The target is an HPF/RaiA family ribosome-associated protein from Oxalobacteraceae, or possibly one domain of it.

Target sequence: MQFDIRSESFELTTALHRYARRRLDFALSRFLPNLDNVCVRLIDENGPRGGIDKRCQVRLRLQGISEVIINTVATDLYVAIDRAADRAGNTVARRWARYKQSMRARMLPPHRSIEYVLAQ

Starting binder: DEEEQEEREEEILALLREAVRRTKRKIAEEKEKLARGEISKEEAEDSIKELLFDLLLTIAPVMKNRFNPESPAYRIAFKMFMKTKDALDELLAQ

In silico complex, binder last:
């Protein structure tokens, strides 16, 4: 699995990198065969000053579905990551469910399903 | 580049194997529920059909988009797909 995790404006610690990777892997685990690289950007706009200024952007593509972009902000990077992972998992799950429903509606003998799915 | 593609294909194939194992486990669980009388035959078959259908939709885009059609990974995934489809077809014919 390829998670490309980067930071902007601050040094990405090993602990933060590992947390982001594990959190997103957990949220997306059942979709991993069909996911392209997942790109994550972590941004700390105000640094020591604080505020609601820690951003997590997640960018991913599920096969046959348009790109998903999730942006979350929080006062803490770990919280921003948690929210982004939850939203990414939920969004992908919803789009996968719609994809399955669309495919089920078009499958009326099993032979048609194989041809249709492979054509996509 | 061929080496990088082959490594990526093996990694994805491992994920497909995990998906197949997970589906087989869930099917076995449904069959045990049926054997214990916790669900009807119809309920078990409907659940298993859904599990197999989901697996087909997991495998097919990988074959089309992630594997070189001439690679061993493609052939293995195609075999997974066809075995899954055959199992689903048997249930639908009943």
């Amino acid at each position: 699995m390829q998670f490309d995790i980067r930071s902007e404006s601050f040094e990405l610690t090993t602990a933060l990198h590992r947390y982001a990777r594990r959190r997103l892997d957990f949220a997306l685990s059942r979709f991993l065969p069909n996911l392209d690289n997942v790109c994550v950007r972590l941004i700390d706009e105000n640094g020591p000053r604080g505020g609601i200024d820690k951003r997590c952007q997640v960018r991913l593509r599920l096969q046959g579905i348009s790109e998903v972009i999730i942006n979350t902000v929080a006062t803490d990077l770990y919280v921003a990551i948690d929210r982004a992972a939850d939203r990414a998992g939920n969004t992908v799950a919803r789009r996968w469910a719609r994809y399955k429903q669309s495919m089920r509606a078009r499958m009326l003998p099993p032979h048609r399903s194989i041809e249709y799915v492979l054509a996509q | 580049d061929e080496e990088e593609q082959e490594e990526r294909e093996e990694e994805i194939l491992a994920l497909l194997r995990e998906a197949v194992r997970r589906t087989k486990r869930k099917i076995a669980e449904e069959k045990e529920k049926l054997a214990r009388g916790e669900i009807s035959k119809e309920e078990a078959e409907d659940s298993i059909k859904e599990l197999l259908f989901d697996l087909l939709l997991t495998i097919a885009p990988v074959m089309k988009n992630r594997f070189n059609p001439e690679s061993p990974a493609y052939r293995i995934a195609f075999k997974m797909f066809m075995k899954t489809k055959d199992a689903l077809d048997e249930l639908l014919a009943q």

Nothing here is measured in a lab: every structure and every outcome is a computed prediction.

## Positions 15 and 53

After L15Y and F53E, does the binder hold the target more or less avidly? Less avidly, the prediction says. In the parent, meaning the best design so far, Leu15 rests on the target's Leu32 and Pro33, and Phe53 on its Met103, Arg104 and Met107. The mutant cannot be placed reliably and is dropped. Glutamate probably suits the greasy methionines poorly, though either edit could be responsible.

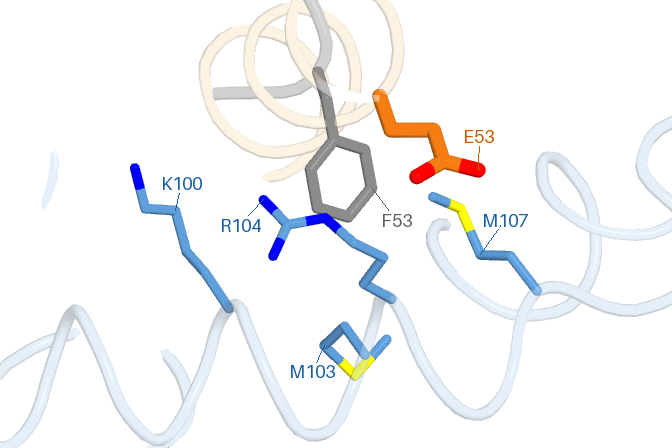
F53E near the target's Met103, Arg104 and Met107, with the old side chain gray, the new one orange and target residues blue. In every panel, a dashed line is a polar contact in that particular model; the text counts only contacts that most of the models share.

## Positions 66 and 85

Should I expect R66K and K85V to leave binding intact, or change it? Expect it to stay intact. Like arginine, the binder's Lys66 hydrogen-bonds to the target backbone at Pro33 and Leu35 and forms a salt bridge with Asp36, giving up only the packing on Gln63. Val85 meets the target's Ile114 as lysine does. With no gain, the parent stays.

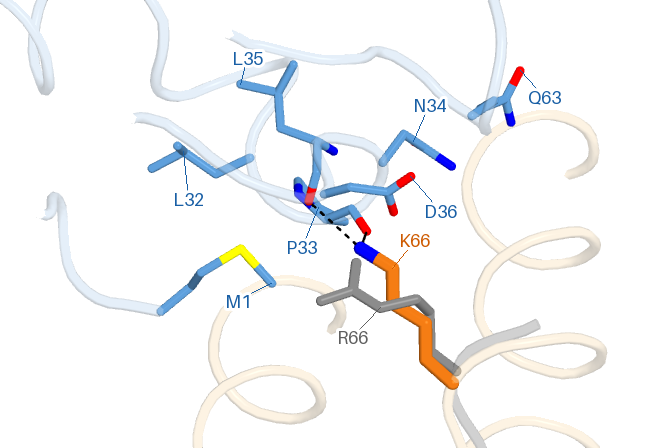
R66K beside the target's Pro33, Leu35, Asp36 and Gln63.

## Positions 66 and 85 again

Are R66Y and K85V a good idea or a bad one for binding? A bad one: predicted binding drops sharply, and no dependable pose emerges. This mutant differs from the previous one only at binder position 66, which implicates tyrosine. Its bulky, uncharged ring presumably cannot replace a flexible positive group reaching the target's Asp36 and nearby backbone.

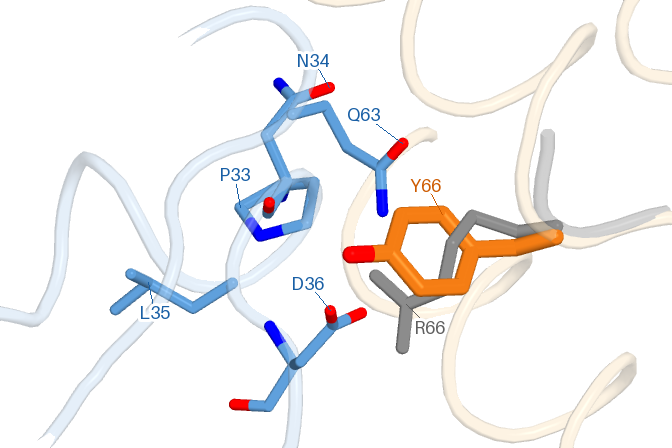
R66Y laid onto the parent's pose, near the target's Pro33, Leu35 and Asp36.

## Positions 53 and 92

Are F53D and L92A likely to strengthen binding? No, they are predicted to weaken it, leaving the pose uncertain. Aspartate replaces the ring that covers the target's Met103, Arg104 and Met107, while alanine shortens the leucine touching its Pro110. Both remove hydrophobic surface, a plausible cause of the loss.

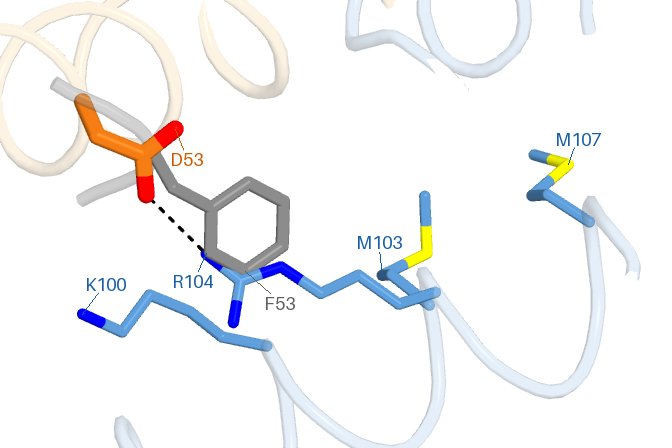
F53D facing the target's Lys100, Met103, Arg104 and Met107.

## Positions 15 and 57

With L15V and L57Y, is binding more or less avid? Far less avid, according to the prediction. The parent's Leu57 nestles among the target's Trp96, Lys100, Met103 and Val117, where tyrosine may be too large. Valine at binder position 15 may also fall short of the target's Leu32 and Pro33. There is no trustworthy pose to check either idea against.

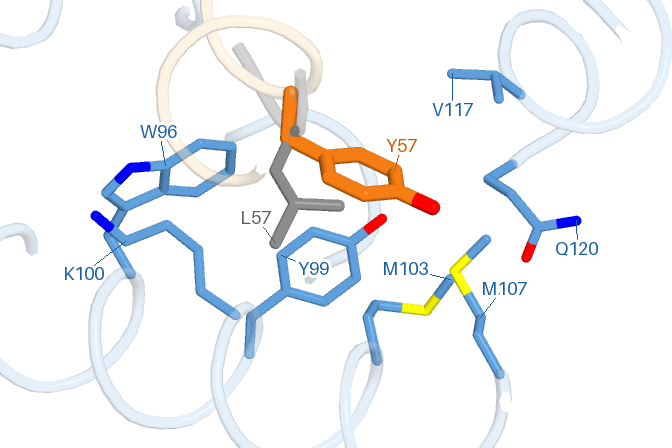
L57Y among the target's Trp96, Lys100, Met103 and Val117.

## Positions 57 and 58

Should L57Y and T58N preserve binding, or change it? Change it for the worse, in the prediction. The parent's Thr58 lies against the target's Pro33 and makes a backbone hydrogen bond to its Asn34, and asparagine may fit there less well. The mutant's placement is unclear. A second loss involving Tyr57 casts suspicion on that edit without isolating it.

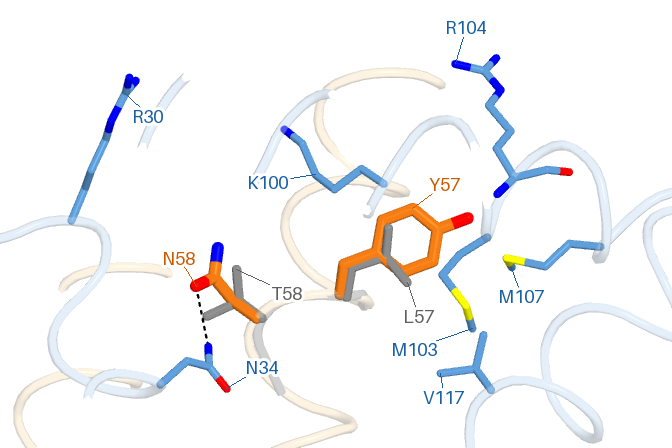
L57Y and T58N, with the target's Asn34, Lys100, Met103 and Val117.

## Positions 50 and 53

What about E50K and F53T, good or bad for binding? Bad: predicted binding falls, with no convincing pose. The parent's Glu50 forms a salt bridge with the target's Arg104, which lysine would be expected to repel. Threonine, meanwhile, offers the target's methionines much less surface than Phe53 does.

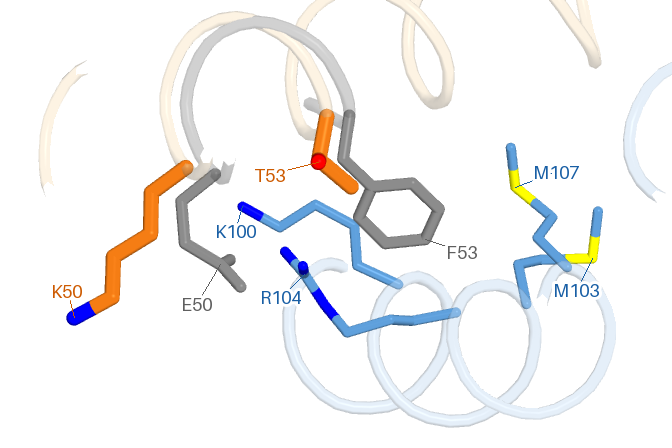
F53T and E50K near the target's Lys100, Met103, Arg104 and Met107.

## Positions 16 and 89

Is binding likely to tighten with L16Y and D89N? No, it is predicted to loosen. The parent's Leu16 sits against the target's Pro33, while Asp89 only grazes the target's Pro110 and His111. Tyrosine might crowd Pro33, but the mutant's pose is too uncertain to tell.

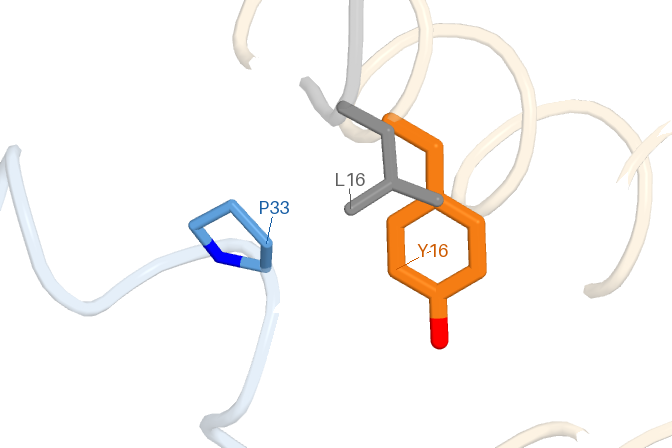
L16Y next to the target's Pro33.

## Positions 49 and 66

After K49F and R66K, does the binder grip more or less avidly? More avidly, the prediction suggests, and this mutant becomes the parent. Binder position 49 goes from no lasting contact to brushing the target's Arg104. Lys66 keeps the backbone hydrogen bonds, though not the contacts with the target's Asp36 and Gln63. R66K looks neutral alongside K85V, so K49F may be helping by removing a positive charge near Arg104, but it is never tested alone.

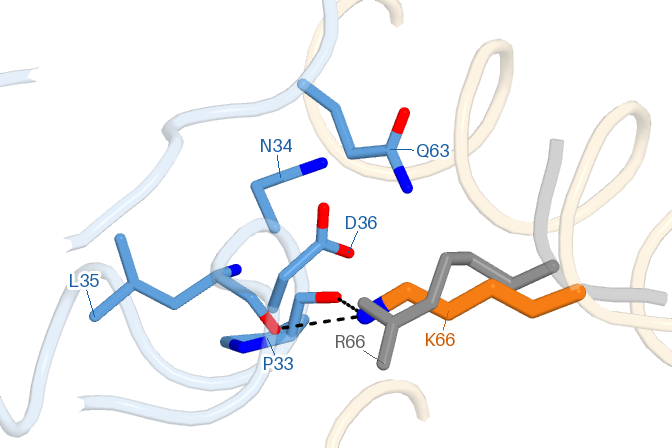
R66K with the target's Pro33, Asn34, Leu35, Asp36 and Gln63.

## Positions 22 and 58

Should I expect binding to stay the same with R22Y and T58L? No, expect a change much for the worse, with no credible pose. The parent's Arg22 only skims the target's Arg30, whereas Thr58 sits close to its Pro33 and Asn34. Leucine may be too bulky there, although the new tyrosine could contribute.

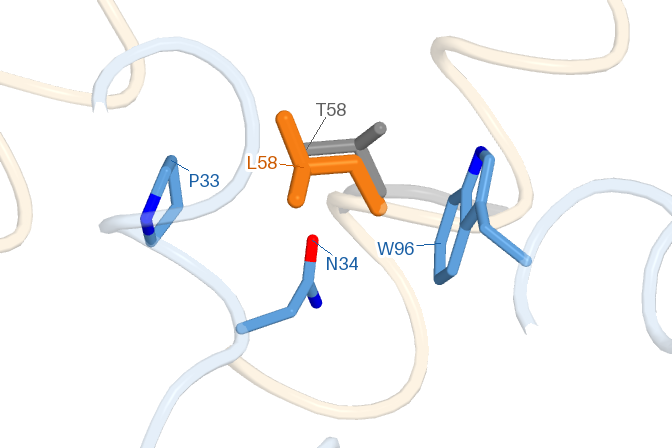
T58L laid onto the parent's pose, near the target's Pro33, Asn34 and Trp96.

## Positions 42 and 61

Are E42K and P61L a good or a bad idea? A good one: predicted affinity rises, and both edits carry forward. Binder position 42 makes no regular contact before or after. Pro61 touches the target's Gln63, and leucine reaches its Trp96 and Tyr99 too, plausibly burying more aromatic surface while suiting the helix better. The binder's Ala60, Lys64 and Asn65 gain packing on the target's Val117, Leu118 and Gln63 respectively, though Lys66 loses its hydrogen bond to Pro33.

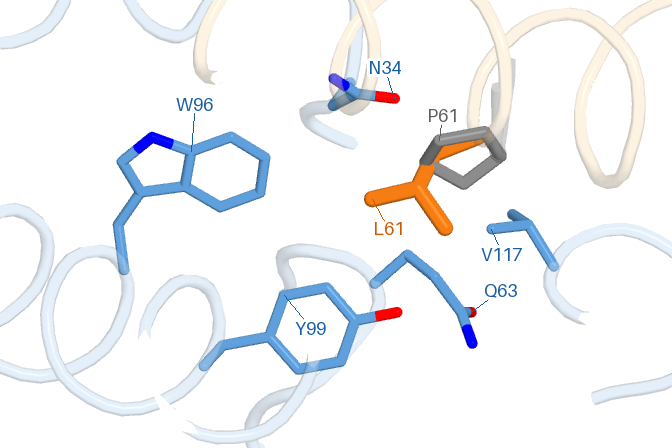
P61L, with the old binder laid onto the new pose, near the target's Gln63, Trp96 and Tyr99.

## Positions 26 and 50

Are K26E and E50D likely to strengthen binding? Yes, that is the prediction, and the mutant takes over as parent. The binder's Lys26 has no stable partner, but glutamate forms a salt bridge with the target's Arg30. The binder's Glu50, by now paired with the target's Lys100, keeps that bridge as aspartate. Better charge matching is a reasonable explanation, though the edits are not separated.

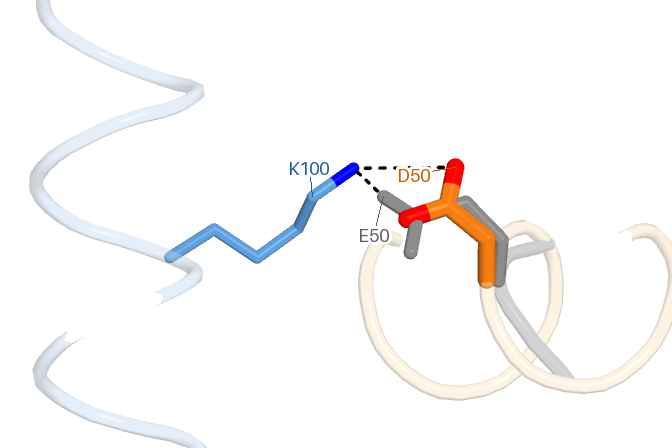
E50D beside the target's Lys100.

## Positions 55 and 62

Do L55A and V62A make binding more or less avid? More avid, as modelled, and both are kept. Binder position 55 stays out of steady contact. Ala62 trades valine's packing on the target's Pro33 for a backbone hydrogen bond to its Asn34. The binder's Phe49 shifts from the target's Leu108 to Pro110, and Phe53 from Met107 to Pro110 and Ser113. Smaller side chains may let the helix settle differently.

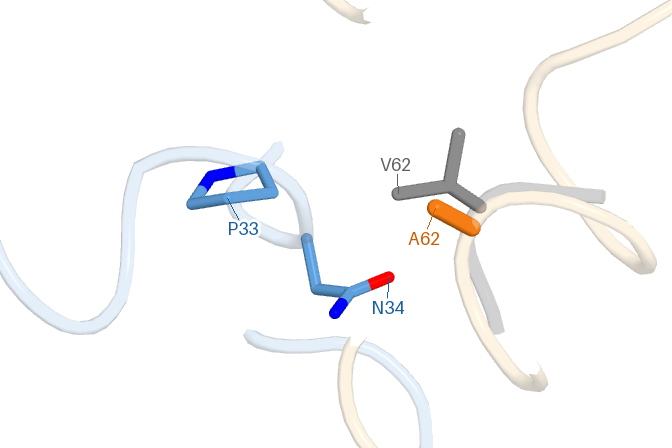
V62A beside the target's Pro33 and Asn34.

## Positions 16 and 58

Should L16S and T58V leave binding intact, or alter it? Alter it for the worse, by prediction, so the parent stays. Ser16 nearly loses leucine's contact with the target's Pro33. Val58 keeps threonine's contacts and adds the target's Trp96. Elsewhere, the binder's Glu11 gains the target's Met1, but Leu57 loses Tyr99 and Ala62 loses its bond to Asn34. Thinner packing around Pro33 may outweigh the additions.

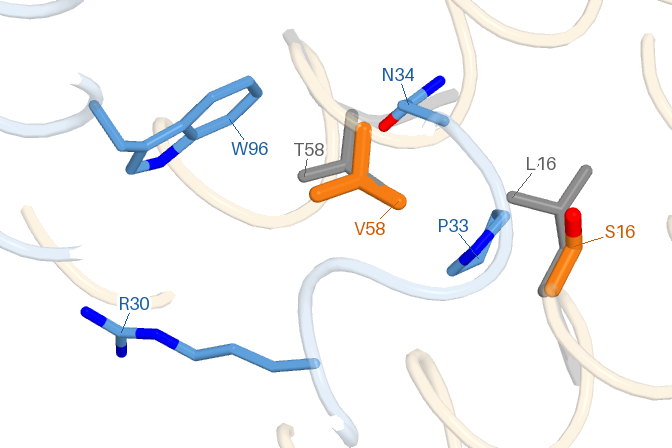
T58V and L16S near the target's Arg30, Pro33, Asn34 and Trp96.

## Positions 11 and 81

Are E11R and F81Y good or bad for binding? Neither, really: predicted binding holds steady, and neither edit is kept. Arg11 loses glutamate's faint touch on the target's Met1. Tyr81 exchanges phenylalanine's packing on the target's Ile114 for packing and a hydrogen bond with its Glu115. The binder's Phe49 and Phe53 leave the target's Pro110, while Phe53 regains Met107 and Lys64 bonds to the Leu118 backbone. These trades appear to cancel.

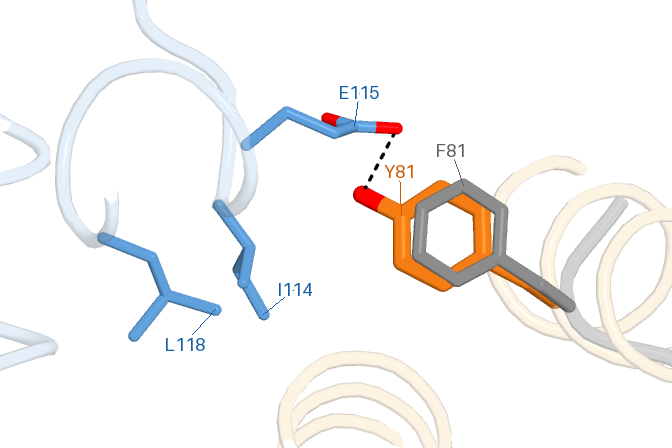
F81Y near the target's Ile114, Glu115 and Leu118.

## Positions 11 and 51

Will E11R and L51I strengthen binding? No, they are predicted to be neutral, and the parent stands. Arg11 just grazes the target's Met1 and Gln2, and binder position 51 has no persistent contact either way. The binder's Phe53 and Leu61 each swap one partner. Both edited sites seem too peripheral to matter much.

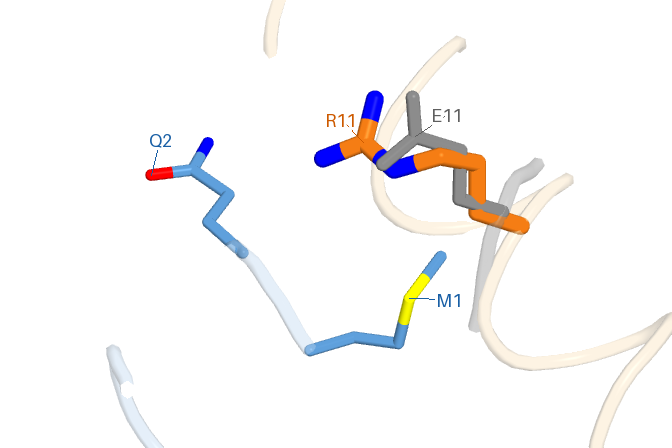
E11R near the target's Met1 and Gln2.

## Positions 60 and 64

After A60G and K64G, is binding more or less avid? Apparently neither; predicted binding is about the same, so the parent remains. Gly60 retains only a trace of alanine's contact with the target's Leu118. Gly64 loses lysine's hydrogen bond to the target's Val117 backbone and its packing on Gln120. The binder's Phe53 and Leu57 also shed some packing. The contacts do not explain why this costs so little.

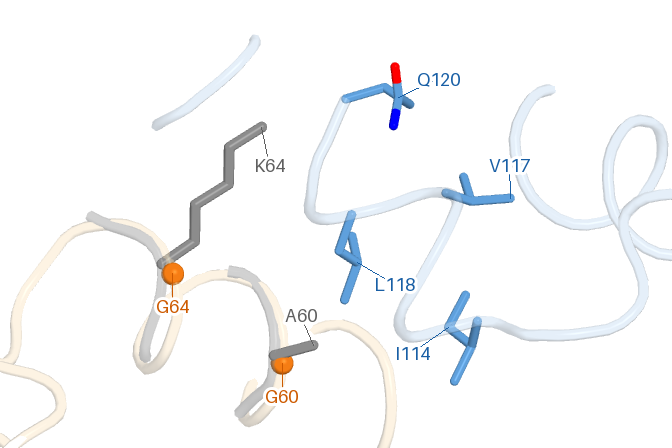
A60G and K64G near the target's Ile114, Val117, Leu118 and Gln120.

## The resulting design

Which design comes out best? The one carrying K26E, E42K, K49F, E50D, L55A, P61L, V62A and R66K. It is predicted to bind far better than the starting binder, with a confidently modelled interface.

Final binder: DEEEQEEREEEILALLREAVRRTKREIAEEKEKLARGEISKKEAEDSIFDLLFDALLTIALAMKNKFNPESPAYRIAFKMFMKTKDALDELLAQ

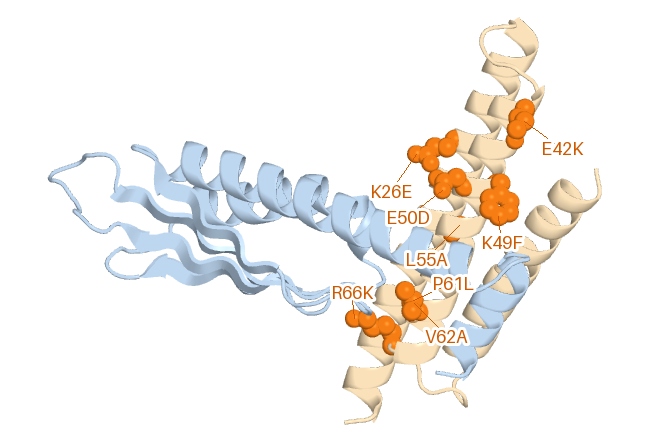
The final complex, with the target pale blue, the binder pale orange and side chains that differ from the start as orange spheres.

What does this target want from a binder? The predictions favor a hydrophobic face on the binder's second helix, with Phe49, Phe53, Leu57 and Leu61 covering the target's Trp96, Tyr99, Met103, Arg104 and Pro110. They favor acidic residues at binder positions 50 and 54, paired with the target's Lys100, and perhaps at 26, near its Arg30.

Around the target's Pro33 and Asn34, they favor binder leucines at 15 and 16, threonine at 58 and a small residue at 62. Binder position 66 suits lysine or arginine, facing the target's Asp36 and neighboring backbone. Positions 11, 51, 60, 64, 81 and 85 tolerate the edits tried.

The clearest thing to avoid is tyrosine at binder position 66. The predictions also disfavor small or acidic residues at 53, tyrosine at 57, lysine at 50 and the replacements tried at 15, 16 and 58, though each of those comes paired with another edit that may share the blame.